# Side-chain edits in a minibinder against ubiquitin-related modifier 1 homolog

The starting design is an 81-residue minibinder that rests two strands, a loop and its second helix against ubiquitin-related modifier 1 homolog from Protostomia.

Target sequence: MKVTLGWQGGAEALFGNVRQRTVDLNDISCVTDDCKITDGANRTDESKSTDSRVWTLRRLLVWLKKDSGFLTGNEELFFSGDSIRNGVMVLVNDVDWELLGELDYQLEPDDSVIFISTLHGG

Starting design: GETRYYLIQQDPGGELTSYAFPSIALRGQARPVKLRNASIEEVKKKIYRLARKKHFRATETEYYDKDGNLNYLFKFEEIPN

Co-folded model of the target and the binder:
């Protein structure tokens, strides 16, 4: 599954001044324990093949922070724990993630995920 | 000021799909995003909260299309200041 990641509003400076990357989520591996967990409430069921192949925004953000190698700046300027800092907007196909379930949104093929930082809050 | 649109489409089965686009002319280029496990009342609340948060005035138009979908079109207009 290929998705496009974008950075705007100064966020690109935290990611090597790259404005856009296409990543194939089928070709990347998750090496951190947080990336393996799609739902921390039930860990006894390994027959959930959709969970192991489902890319939520939660899983994407963990991978982006810990495993992608794309982050070159101070992570505290972009991330807040396993989520995103309040000063960063997240758009999926131009739809604000607040309408989509935020971290629980399940990525689909050819989705465009754009992160827009506000340098001055507004 | 700037304008933008959100379209929430409810199909005859009750499923909700969202679209975002900068103008009516570009509506056909918008990619759909499914709204899983959401009621239209919850989505409207989030849309108006988003409009206030970003300093937009939102107005709503409802219509049925030829496929029987109920469409909720939200026009965001930037508030000066």

From the binder's strands, Y6 lies against target V95 and L99, and A20 against D94 and V95. In its loop, R31 meets target N93 and D110, V33 and L35 share L100, and R36 forms a salt bridge with E108. Its helix sets K46 and I47 on target L99, L50 on D96, and K53 opposite E98. All structures and changes in binding described here come from computation, not measurement.

1. Does S18→Q + K54→Y send predicted binding up, down, or leave it flat? Down, and far. Binder S18 on the second strand only grazes target V95 and L100, as K54 on the helix does M89. With both replaced, the binder cannot be placed reliably, and such faint original contacts do not explain the loss.

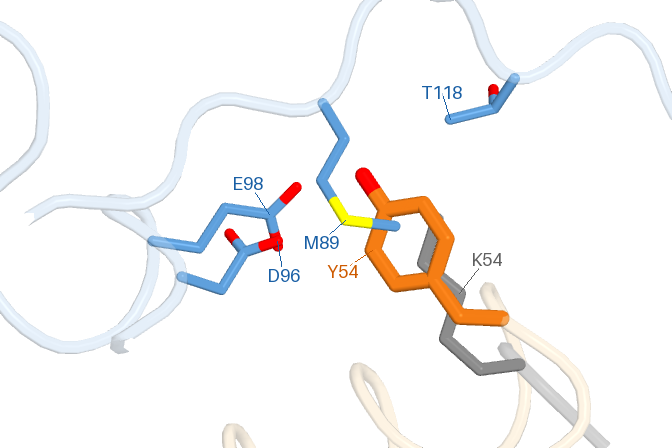
Binder K54→Y, with the old side chain gray, the new one orange, and target M89, D96, E98 and T118 blue. Here and below, any dashes link polar atoms that lie close in one sampled model; the text goes by what most predictions agree on, which may be fewer bonds.

2. Does Y6→F + Y19→S compromise modelled binding relative to the starting design? Yes, severely. Binder Y6, lying on target V95 and L99, loses its hydroxyl, while second-strand Y19, which just brushes V95, loses its ring. No dependable bound arrangement emerges, and either edit could be responsible.

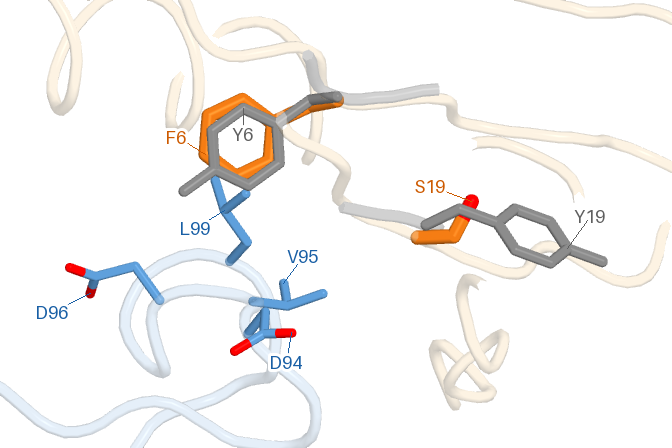
Binder Y6→F + Y19→S beside target D94, V95, D96 and L99.

3. Would R36→E + K46→T be expected to make binding worse or better? Much worse. The binder's salt bridge from R36 to target E108 needs a positive charge, which glutamate reverses, and threonine has less reach than the K46 that lay on target L99. Repulsion is a plausible cause, though the variant's placement is too uncertain to show it.

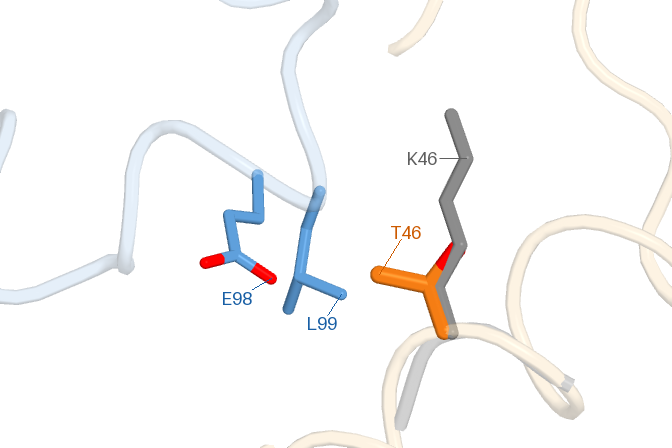
Binder K46→T, overlaid on the earlier design's pose, with target E98 and L99.

4. Which way does predicted affinity move with A20→H + K53→Y? Steeply downward. Histidine may crowd the spot where the binder's small A20 meets target D94 and V95, and tyrosine cannot replace the charge that K53 offers target E98. Both are inferences, since this variant finds no convincing position on the target.

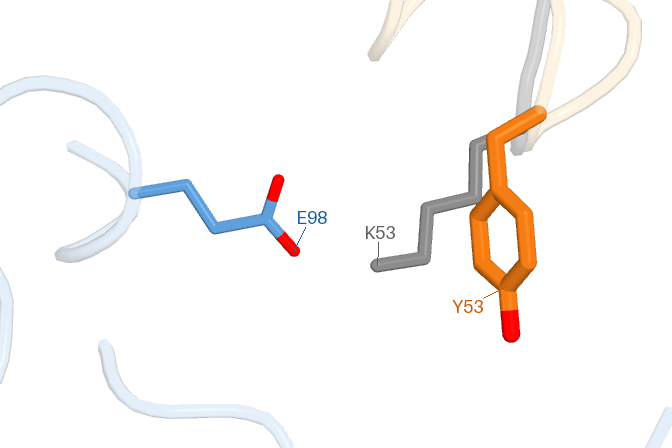
Binder K53→Y, overlaid on the earlier design's pose, with target E98.

5. Is the Y6→I + K53→D variant predicted to bind more strongly? No, far more weakly. The binder gives up an aromatic ring over target V95 and L99, and puts an acid where lysine paired with target E98. Lost packing and like charges could both matter, but the new contacts cannot be assigned with confidence.

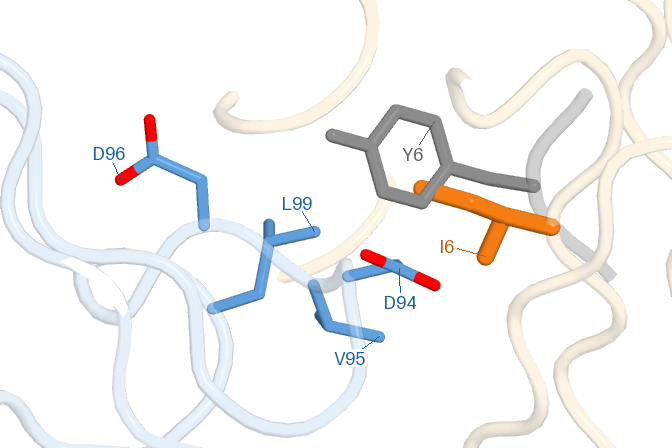
Binder Y6→I near target D94, V95, D96 and L99.

6. How is computed binding affected by Y6→F + L50→N? Very negatively. Binder position 6 again loses its hydroxyl, and the helix leucine resting on target D96 becomes a polar amide. There is no trustworthy complex to inspect, and although Y6→F also appears in round 2, neither round tests it alone.

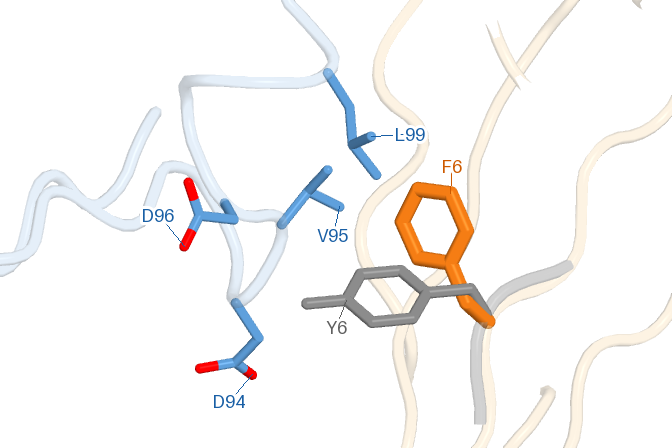
Binder Y6→F, overlaid on the earlier design's pose, with target D94, V95, D96 and L99.

7. Up, down, or flat: where does K46→R take predicted binding? Up, by a large margin. Lysine on the binder's helix simply leans on target L99. Arginine keeps that contact, reaches E98 and hydrogen-bonds to the L99 backbone. The charge is unchanged, so the gain probably comes from the reach and hydrogen-bonding geometry of the guanidinium group. This variant becomes the best design so far.

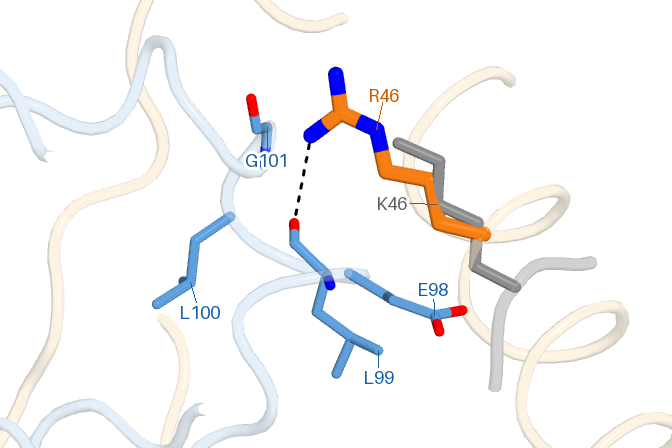
Binder K46→R beside target E98, L99, L100 and G101.

8. Does L50→N compromise predicted binding relative to the best design so far? Yes, heavily. The binder's helix leucine covers target D96, E98 and L99. Asparagine still touches L99 and hydrogen-bonds to both acids, which looks attractive. However, polar groups must shed water to pair up, and the new bonds may not repay that cost or replace leucine's packing.

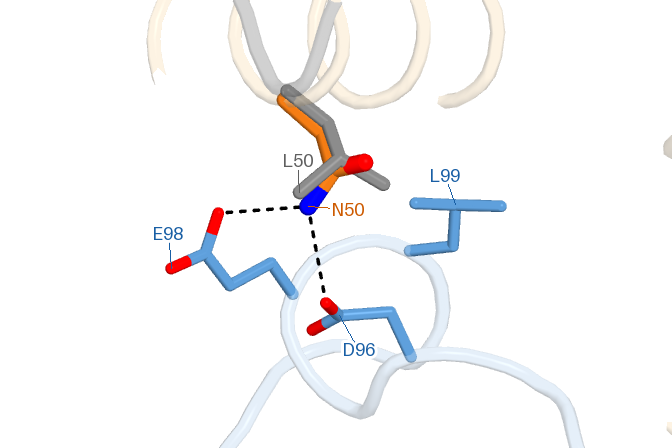
Binder L50→N with target D96, E98 and L99.

9. Would S18→A + I47→V make modelled binding worse or better? Better. On the binder's second strand, A18 settles against target V95, which serine only skimmed, while V47 on the helix keeps the contact with target L99. A methyl group plausibly suits valine better than a hydroxyl does, but the credit cannot be divided. Both edits are carried forward alongside R46.

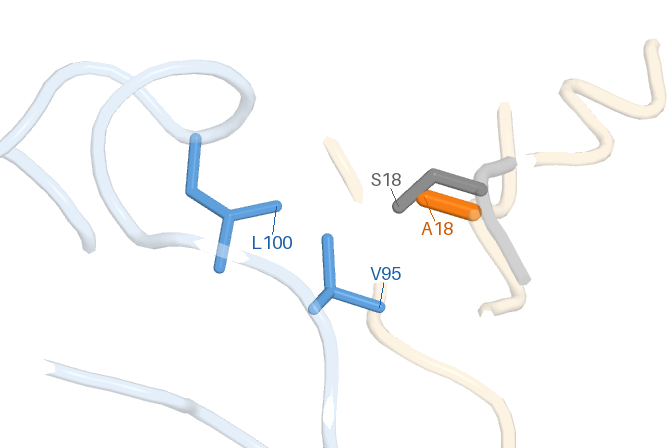
Binder S18→A near target V95 and L100.

10. In which direction does computed affinity move with V33→M + R46→D? Sharply downward. In the binder's loop, M33 meets the same target residues as valine: V92, N93, V95, L100 and Y105. D46 loses the bond to the target's L99 backbone and hardly reaches E98 or L99. Elsewhere, binder A18, P32 and L35 lose contacts, while Y6 gains a bond to the target's D96 backbone and R31 engages P109 and D111. An acid near E98 is a likely liability, though methionine's bulk may contribute.

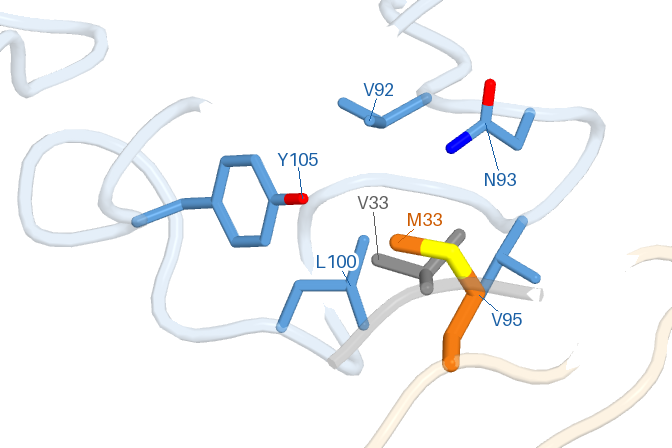
Binder V33→M among target V92, N93, V95, L100 and Y105.

11. Is the V33→S + L35→H variant predicted to bind more strongly? No, more weakly. Both binder loop positions turn polar: S33 hydrogen-bonds to target N93 and the V92 backbone, and H35 to the L99 backbone. Both still touch target L100, while binder K53 stops packing against E98. As in round 8, added hydrogen bonds seem a poor trade for nonpolar side chains.

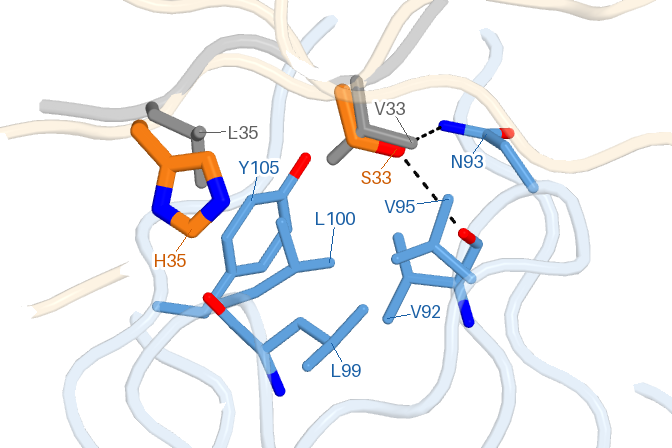
Binder V33→S + L35→H with target V92, N93, V95, L99, L100 and Y105.

12. How does R31→M + R36→G affect expected binding? Negatively. In the binder's loop, M31 stays against target N93 but lacks arginine's bond to the D110 backbone. G36 has no side chain to lie on target Q106 or pair with E108. Removing positive charges beside an acidic surface probably hurts, and glycine may also loosen the loop.

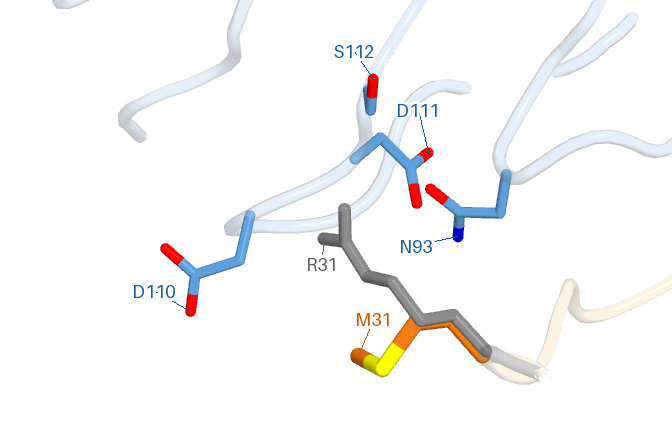
Binder R31→M beside target N93, D110, D111 and S112.

13. Is predicted binding up, down, or flat with V33→D? Far down. Aspartate keeps most of the binder valine's neighbours and hydrogen-bonds to target N93, but it leaves Y105 and sits close to the like charge of D111. Binder A18 also comes off V95, and P32 loses its backbone bond to N93. This lone edit suggests that the largely nonpolar site tolerates a negative charge badly.

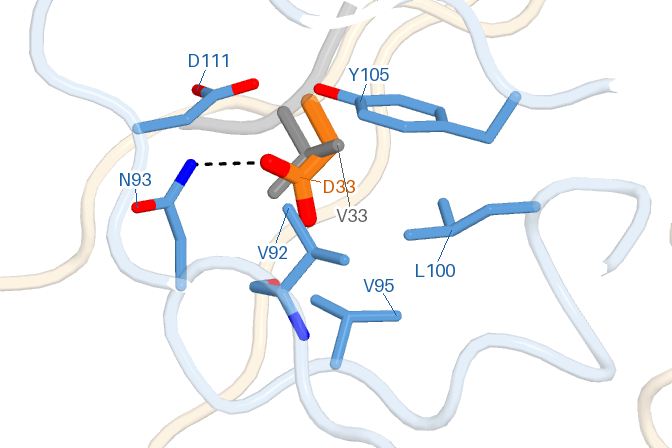
Binder V33→D among target V92, N93, V95, L100, Y105 and D111.

14. Does R31→K + K53→R compromise modelled binding? No, it roughly matches the best design so far. Binder K31 preserves the contact with target N93 and the bond to the D110 backbone. On the helix, R53 keeps the salt bridge to target E98 and adds one to D96. Conserving the charges may be enough here, but with no clear gain, neither edit is kept.

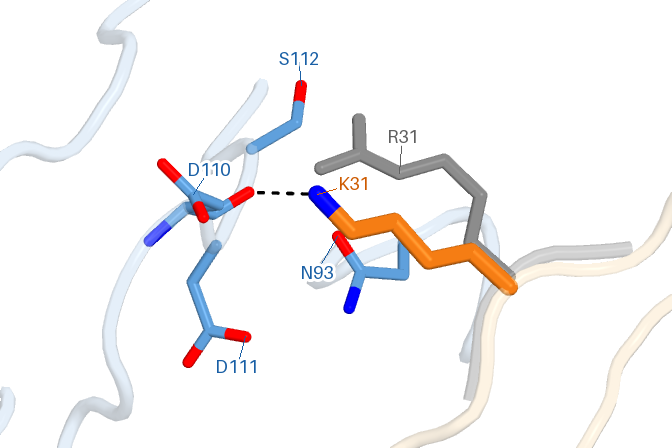
Binder R31→K beside target N93, D110, D111 and S112.

15. Would L35→W leave predicted binding worse or better? Far worse. The binder's loop leucine rests on target L100, and tryptophan retains that contact, extends to L99 and hydrogen-bonds to its backbone. The contacts alone do not account for the drop. Perhaps the large ring is hard to accommodate without straining the loop.

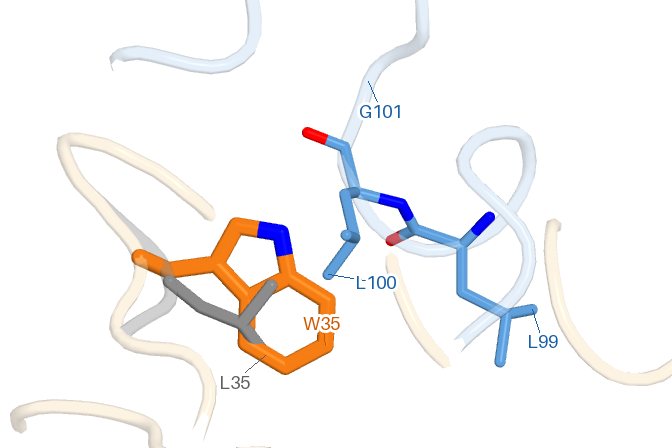
Binder L35→W near target L99, L100 and G101.

16. Where does expected affinity go with V33→L + V47→Y? A long way downward. Both binder valines grow, one in the loop site bounded by target V95, L100 and Y105, the other on the helix against target L99. The variant has no reliable placement, so crowding at either site is a reasonable but unconfirmed explanation.

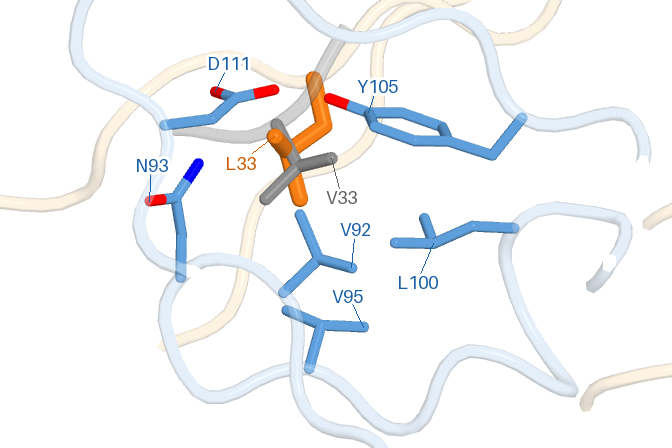
Binder V33→L among target V92, N93, V95, L100, Y105 and D111.

17. Is the V33→A + L35→I variant predicted to bind more strongly? Yes, it appears to. Binder A33 keeps target V95 and L100 while giving up V92, N93 and Y105, and I35 stays on L100. Binder K53 no longer packs against E98, though their salt bridge remains. Lost contacts do not explain a gain, but the smaller alanine and differently branched isoleucine may let the loop sit more comfortably. Both edits are kept.

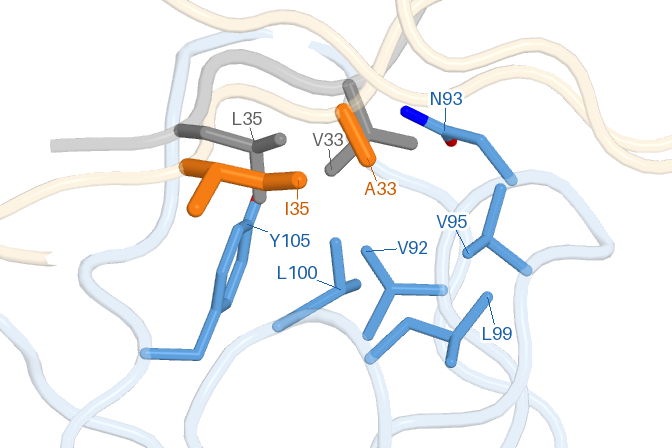
Binder V33→A + L35→I with target V92, N93, V95, L99, L100 and Y105.

The best design of the series carries S18→A + V33→A + L35→I + K46→R + I47→V, and its predicted binding ranks far above that of the start.

Final design: GETRYYLIQQDPGGELTAYAFPSIALRGQARPAKIRNASIEEVKKRVYRLARKKHFRATETEYYDKDGNLNYLFKFEEIPN

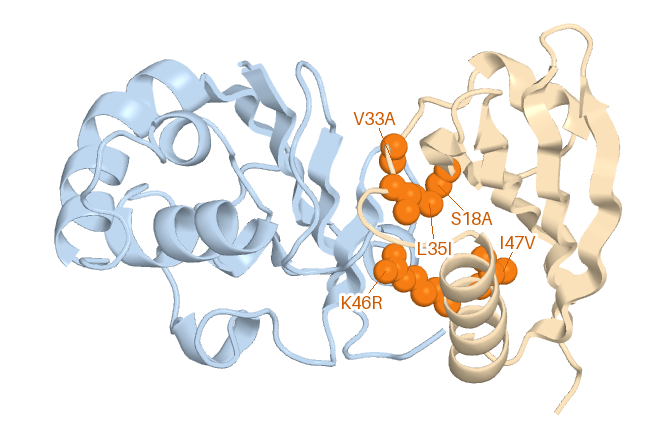
The whole final complex, with the target pale blue, the binder pale orange, and side chains that differ from the start as orange spheres.

The predictions favor a binder that covers target V95, L99 and L100 with compact nonpolar side chains. In the confidently modelled final interface, binder A18 and A20 lie on V95, A33 spans V95 and L100, I35 meets L100, and V47 and L50 rest on L99. Binder Y6 also covers L99 while hydrogen-bonding to target D96, and the P32 backbone bonds to target N93.

Around that patch, they favor positive side chains. Arginine at binder position 46, bonded to the target's L99 backbone, has the clearest support because it improves the design on its own. Binder R36, K53 and K54 pair with target E108, E98 and D96 respectively, and R31 reaches the D110 backbone. Exchanging lysine and arginine at positions 31 and 53 together makes little difference.

The predictions argue most directly against aspartate at binder position 33, tryptophan at 35 and asparagine at 50. Paired edits also caution against enlarging 33 or 47 and against removing or reversing the positive charges. Extra hydrogen bonds are not enough to recommend an edit, particularly when they displace a well-fitted nonpolar side chain.